Designing a nanobody against a bacterial SnoaL-like domain-containing protein

How does a binder grip a surface made largely of nonpolar side chains and glycines, with only scattered polar groups to orient it? This mostly helical site on a bacterial SnoaL-like domain-containing protein poses that problem of shape and chemistry.

Target sequence: MSNEEVIRDFIAAWSRLNVDELVSFFAEDGIYHNMPTGPVQGHAALRKFIGGFINGWSETTWDVLTLMSAGDKVVAERLDRTVAHGKQIDLPCCGVFELKDGKIAVWRDYFDLATYMKPLGG

Starting nanobody sequence: DVQLVESGGGLVQPGGSLRLSCAASGRTLSDYINGWFRQAPGKEREFIGAITPKGGRPYYALSEKGRFTISRDNSKNTLYLQMNSLRPEDTAVYYCAAFNLGPASPSTDFGYWGQGTLVTVSS

Co-folded model of the target and the binder:
């Protein structure tokens, strides 16, 4: 399975909202780094973070707008359309993924924090 | 249990300043993203800005540029909102919140909200 296919499968997997499935895409020491908020490393920490992050999400669909790869890196520009706590959040973002042996070693996710936070108030 | 308590609200004249405080107990604020929101009468709750975990980087809603400053004193486990050049349209209940969106979050709970503090800007 190509690194591009792994990342497309990972992006699609978010719509299933299954924390264990999502964590399984990461290397054992894998890093999930939301650039505005900071990195999380390792399966135990990832499980807690992802579980807390998606808590209250009733549905999510991550639309891939651009996907490119070179070597061990995949870049995926997305529009993440999520219903969180009854509010629609449409978040443009761009992820840079570094893969090792078909697993995510590092994921840096770039987005505007205020765009995510604003709908949560209202 | 986690409690967030806002204080520092009150009546102020247009052009005045207020500093709001949000004291937290039960959990360390710097493990969360901390935000300020407000709700004016008859309006939806509005995002003002947020500060990130640990060393803290502030992010502001575009509409609040330059008048409001968010800060956090980790030694006092307290979040602040400094409001300057206040206008009658700033009249609202101001809420602090702590969200489980950061890397050091200690629980699976999404977030915590304070009860709010009223700010009235009127002559």

All structures here are computed, and the effects on binding are estimates that no experiment has tested. Residues are numbered sequentially along each chain, not by an antibody scheme.

At the start, the binder's CDR loops place Ile33 and Phe99 against target Met117, Tyr59 against Pro36 and Leu113, Leu101 against Phe53 and Tyr116, and Phe110 against His85 and Leu120. Framework residues also meet the target. Each design is made from, and compared with, the best design so far.

1. What does Tyr59Ile + Ala104Val do to the starting nanobody? Result: Predicted affinity rises. In CDR2, Ile59 keeps the tyrosine's contact with target Leu113 and trades Pro36 for Ala114, suggesting that a compact aliphatic group suits this helix. Binder position 104, in CDR3, has no lasting contact before or after, though its contribution cannot be excluded. Both mutations are carried forward.

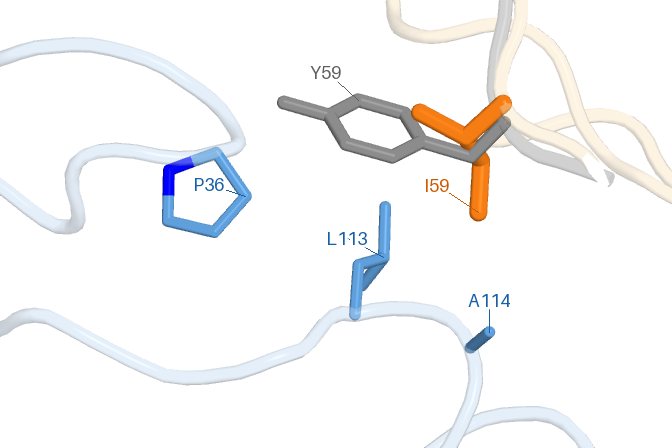
Tyr59Ile is shown with target Pro36, Leu113 and Ala114, with the old side chain gray, the new one orange and target residues blue. The close-ups each come from a single predicted structure, whose polar contacts are dashed; some don't hold up in repeat predictions, and the text doesn't count them.

2. How does Ile33Asn + Ser105Thr fare? Result: It ranks far worse and is dropped. Beforehand, Ile33 in CDR1 rests on target Leu113 and Met117, while Ser105 in CDR3 grazes Lys48 and Gly52. The mutant cannot be placed reliably on the target, so its contacts are unknown. A polar amide facing nonpolar side chains is one plausible cause.

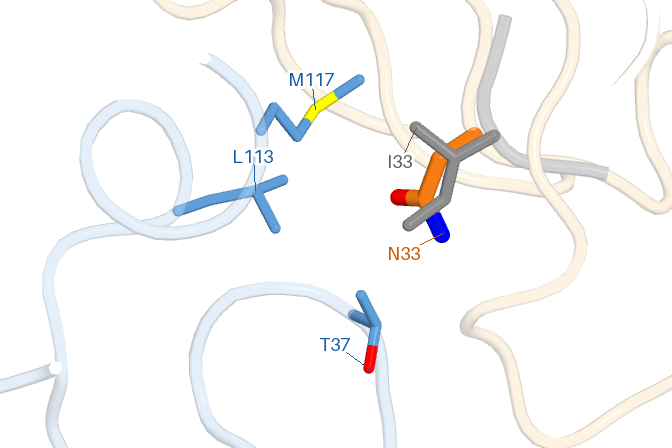
Ile33Asn is shown with target Thr37, Leu113 and Met117.

3. What follows from Ile33Gly + Ile59Thr + Leu101Phe? Result: The modelled interface deteriorates sharply, and none is kept. Gly33 scarcely reaches target Met117, Thr59 retains only Ala114, and Phe101 keeps Tyr116 but leaves Phe53 for Leu113 and Met117. CDR2 gains other contacts, while losses include the backbone hydrogen bond between binder Thr108 and target Asn55. Removing both isoleucines may cost more packing than the ring supplies.

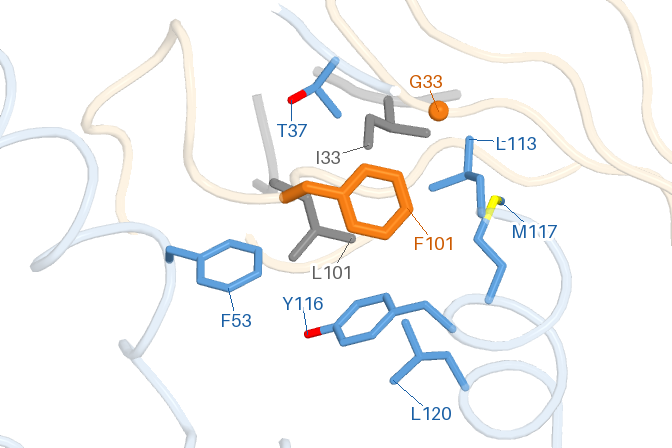
Leu101Phe and Ile33Gly appear with target Thr37, Phe53, Leu113, Tyr116, Met117 and Leu120.

4. What is the effect of Asn100Phe? Result: It is predicted to be strongly deleterious and is discarded. Asn100 in CDR3 lightly touches target Gly52, whereas the ring finds no steady partner. The binder shifts, bringing Val104 onto target Asn55 but losing Thr108's hydrogen bond and framework Trp113's contact with target Leu120. The loop may be unable to house a bulky group here without rearranging.

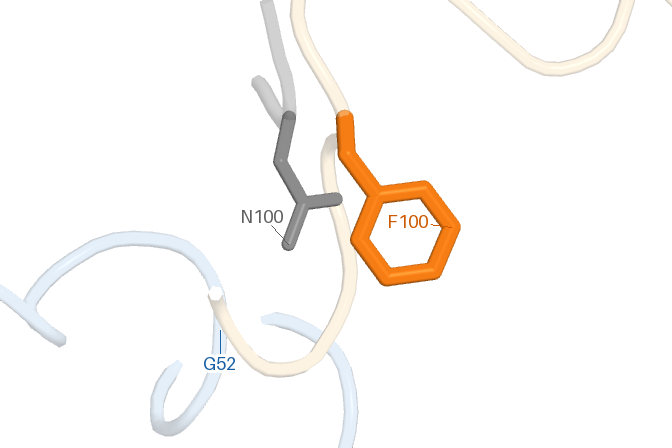
Asn100Phe is drawn beside target Gly52.

5. How does Asn100Gln compare with the best design so far? Result: Predicted affinity falls, so Asn100 stays. Glutamine preserves the amide yet also loses the light contact with target Gly52. Since both replacements are larger than asparagine, size may matter here as well as polarity.

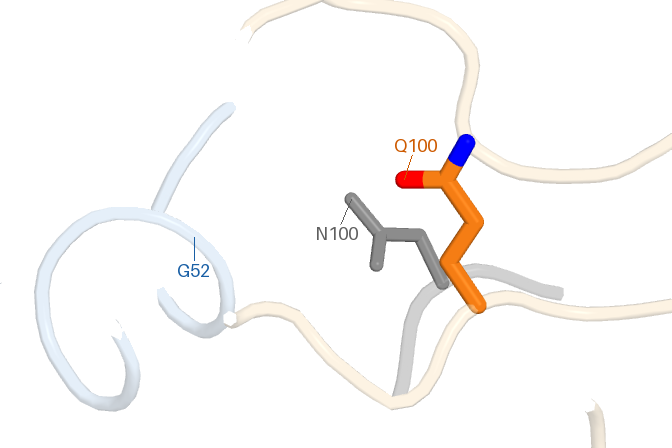
Asn100Gln is drawn beside target Gly52.

6. What happens with Thr52Met + Pro103Lys + Phe110Met? Result: The design ranks far worse and is set aside. Before mutation, binder Thr52 skims target Pro36 and Leu113, Pro103 skims the area around Thr37, and Phe110 lies against His85 and Leu120. No dependable binding geometry emerges afterward. Losing proline's rigidity could unsettle CDR3, but the three effects cannot be separated.

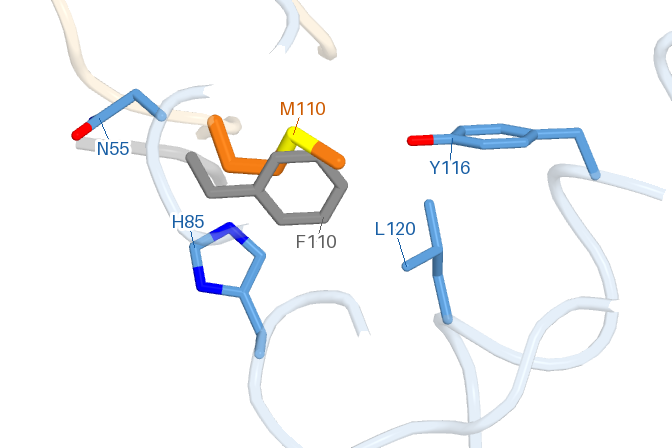
Phe110Met is shown with target Asn55, His85, Tyr116 and Leu120.

7. Where does Ala50Val + Leu101Val rank? Result: It ranks worse, and neither mutation is retained. Val50 in CDR2 turns a marginal contact with target Met117 into fuller packing. However, Val101 holds only target Phe53, giving up Tyr116, and binder Trp113 loses Leu120. Valine may be too short to span both aromatic rings.

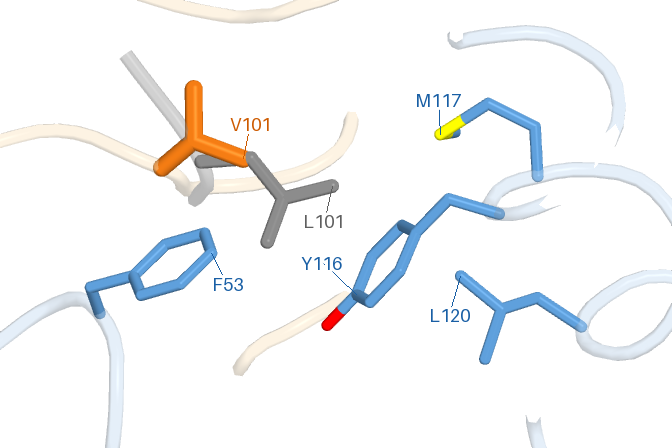
Leu101Val appears with target Phe53, Tyr116, Met117 and Leu120.

8. What does Arg57Phe do? Result: The mutation is predicted to be deleterious and is dropped. Arg57 in CDR2 only brushes target Pro36, and phenylalanine makes no lasting contact. So small a difference in contacts does little to explain the outcome, although leaving a nonpolar ring without a partner may be unfavorable.

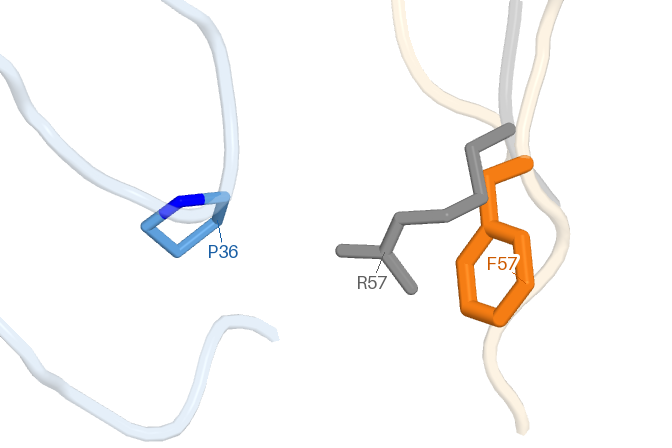
Arg57Phe is shown with target Pro36.

9. How does the binder respond to Pro58Ile + Ile59Tyr + Thr108Ser? Result: Predicted affinity falls steeply, and the design is discarded. Beforehand, Pro58 has no steady target contact, Ile59 sits on target Leu113 and Ala114, and Thr108 makes its backbone hydrogen bond to Asn55. The mutant's placement is too uncertain for contacts to reveal the cause.

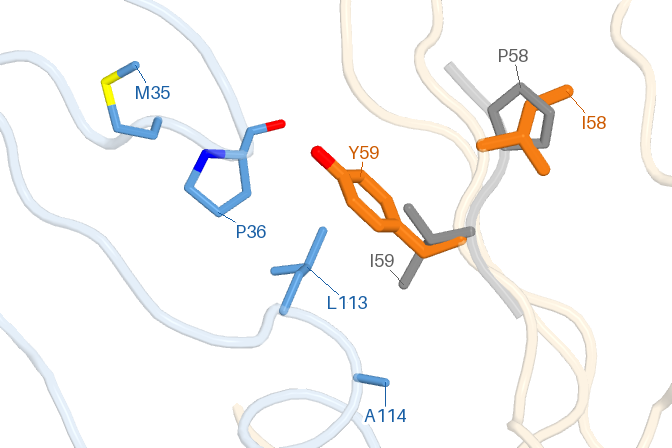
Ile59Tyr and Pro58Ile are overlaid on the earlier design's pose, with target Met35, Pro36, Leu113 and Ala114.

10. What is the outcome of Ile59Tyr + Phe110Ser? Result: The modelled interface deteriorates, so the pair is not adopted. Tyr59 packs against target Pro36 and hydrogen-bonds to its backbone but gives up Ala114. Ser110 loses target Leu120 and barely reaches His85. The binder shifts, gaining CDR2 contacts while Leu101 loses target Tyr116 and Thr108 loses its bond to Asn55. The gains apparently do not cover the losses.

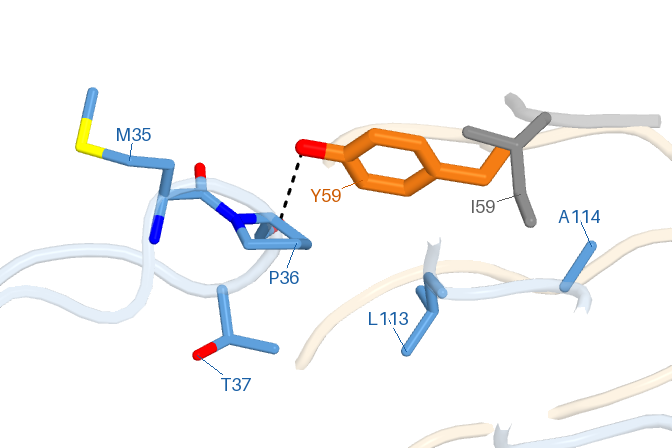
Ile59Tyr is drawn with target Met35, Pro36, Thr37, Leu113 and Ala114.

11. How does Arg57Glu + Ile59Tyr fare? Result: It ranks worse and is left behind. Glu57 loses arginine's faint contact with target Pro36, and Tyr59 again exchanges Ala114 for Pro36. As the binder moves, its Lys54 hydrogen-bonds to the backbone of target Met35 and its Trp113 leaves Leu120. The charge reversal, the ring or both could be responsible.

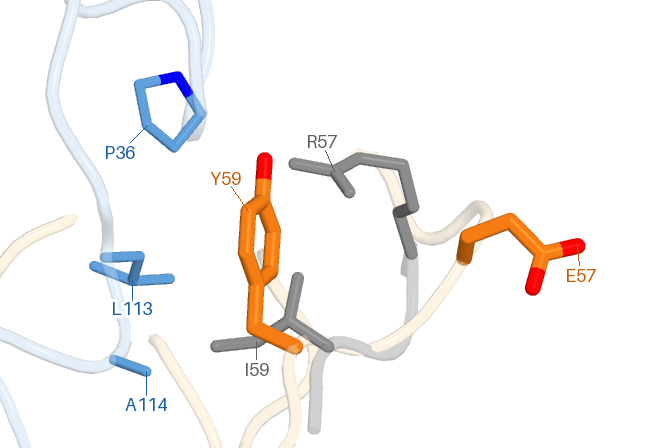
Ile59Tyr and Arg57Glu appear with target Pro36, Leu113 and Ala114.

12. What does Phe99Tyr change? Result: Predicted affinity falls, and the mutation is not kept. Either ring at this CDR3 position lies against target Met117 and Leu120, so the contacts alone give no explanation. One possibility is the cost of stripping water from a hydroxyl in nonpolar surroundings.

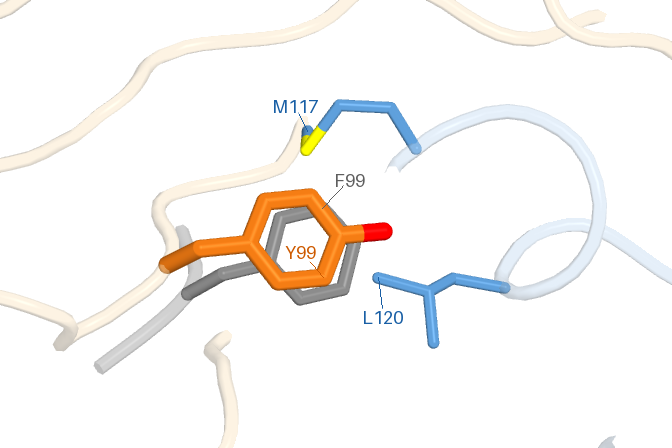
Phe99Tyr is shown with target Met117 and Leu120.

13. What comes of Ile59Leu + Thr108Asp? Result: The pair is predicted to be deleterious and is dropped. Leu59 still meets target Leu113 and Ala114, and Asp108 preserves the backbone hydrogen bond to Asn55. These unchanged partners leave the outcome unexplained, though altered branching or the added charge might matter.

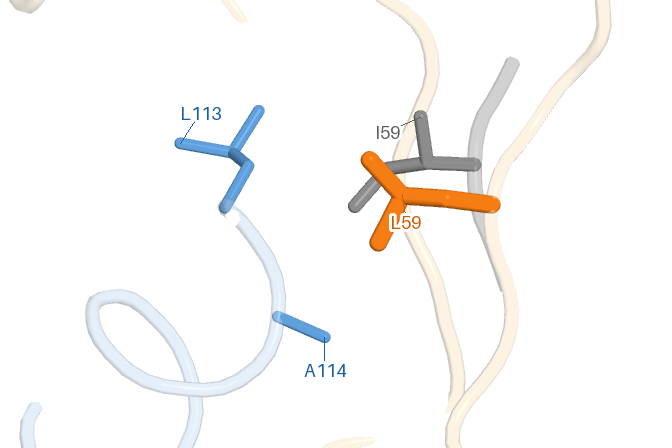
Ile59Leu is drawn with target Leu113 and Ala114.

14. Where does Arg57Tyr + Pro103Asp + Phe110Leu rank? Result: It ranks worse, leaving the best design so far unchanged. Tyr57 and Asp103 lose their predecessors' glancing contacts, and Leu110 keeps target His85 but not Leu120. Binder Thr108 also loses its bond to target Asn55, and Trp113 its contact with Gly121. The cost may be spread across these losses.

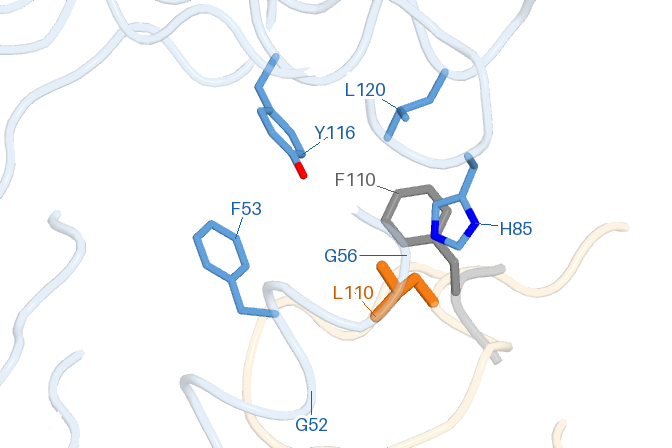
Phe110Leu appears with target Gly52, Phe53, Gly56, His85, Tyr116 and Leu120.

15. What happens with Leu101Met + Phe110Ser + Gly111Leu? Result: The modelled interface improves, and all three are carried forward. Met101 keeps target Phe53 and Tyr116 and also reaches target Phe111. Ser110 replaces the ring's packing with hydrogen bonds to target His85 and the Gly56 backbone, while binder Leu111 covers His85, where glycine made no steady contact. Binder Glu44, Pro53 and Asn100 gain packing too. Since Ser110 also occurs in the lower-ranked design 10, its value may depend on a neighbor taking over the packing, but no mutation is isolated.

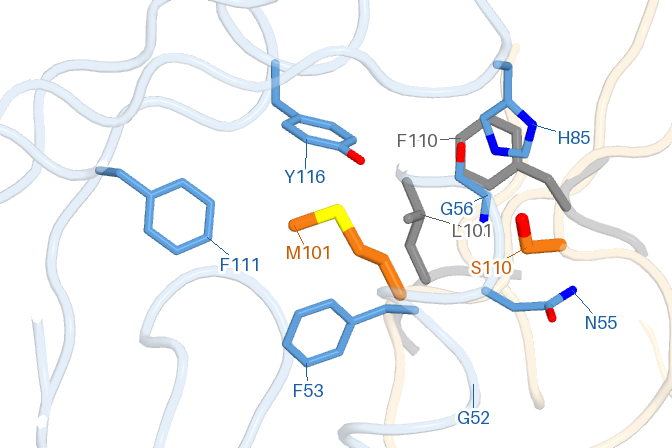
Leu101Met and Phe110Ser are shown with target residues including Phe53, Gly56, His85, Phe111 and Tyr116.

16. What is the effect of Phe99Leu? Result: It is predicted to be beneficial and is carried forward. Leu99 retains target Met117 and Leu120 and adds His85 and Tyr116, although binder Met101 loses target Phe111. Together with the tyrosine result, this suggests that a branched aliphatic group fits here better than a flat ring.

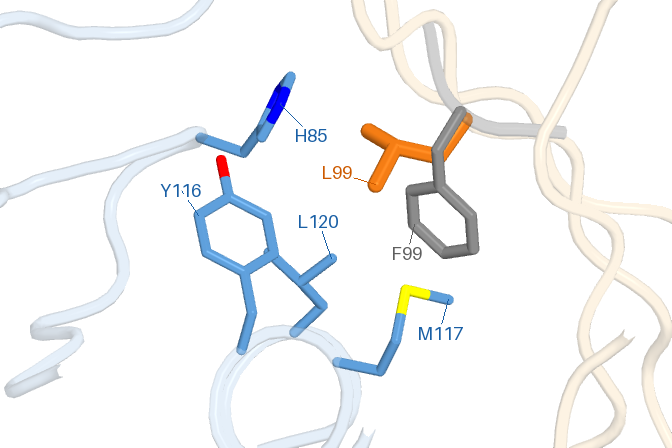
Phe99Leu is drawn with target His85, Tyr116, Met117 and Leu120.

17. How does Ile59Tyr + Met101Leu fare? Result: Predicted affinity falls, and neither mutation is kept. Tyr59 again swaps target Ala114 for Pro36, Leu101 meets Phe53 and Tyr116 as methionine does, and binder Ala50 gains contact with target Met117. Every design that restores Tyr59 ranks worse, which casts suspicion on that residue, although it never changes alone.

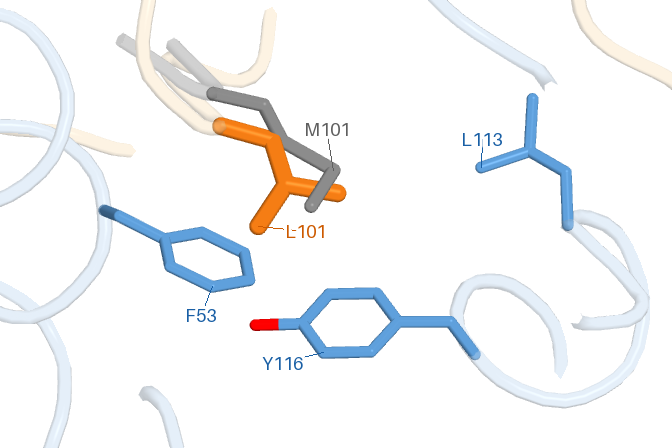
Met101Leu appears with target Phe53, Leu113 and Tyr116.

The best design overall is design 16, carrying Tyr59Ile + Phe99Leu + Leu101Met + Ala104Val + Phe110Ser + Gly111Leu. It ranks far better than the start, and its interface is predicted with confidence.

Final sequence: DVQLVESGGGLVQPGGSLRLSCAASGRTLSDYINGWFRQAPGKEREFIGAITPKGGRPIYALSEKGRFTISRDNSKNTLYLQMNSLRPEDTAVYYCAALNMGPVSPSTDSLYWGQGTLVTVSS

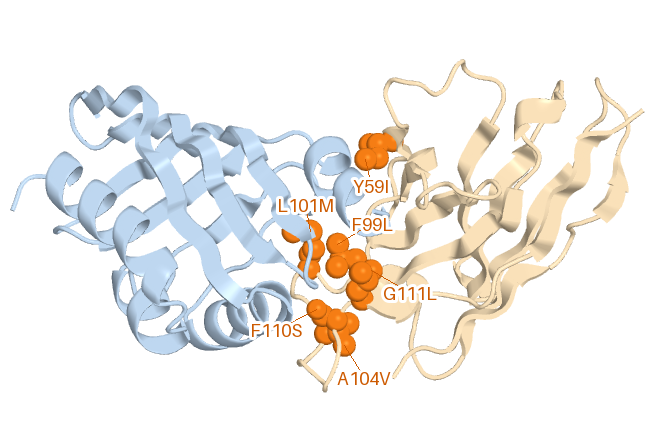
The final complex is shown with the target pale blue, the binder pale orange and the side chains that differ from the start as orange spheres.

For this target, the predictions favor nonpolar coverage of the stretch from Leu113 to Gly121. Binder Ile33 and Ile59 cover target Leu113, Ala114 and Met117 between them, supported along the helix by framework Phe37, Arg45, Phe47 and Trp113, which are never varied. In CDR3, leucine at 99 has the most direct support, and position 101 appears to need a flexible nonpolar chain that spans target Phe53 and Tyr116. Ser110 is favored in company with Met101 and Leu111, the latter covering target His85 and Leu120. Binder Pro106 and Ser107 engage target Asn55 through packing and a backbone hydrogen bond, respectively.

The predictions disfavor tyrosine at binder position 99, larger replacements for Asn100 and phenylalanine at 57. Less directly, because the evidence comes from combined mutations, they argue against glycine or asparagine at 33, tyrosine at 59, valine at 101, and removing Phe110 without replacing its packing.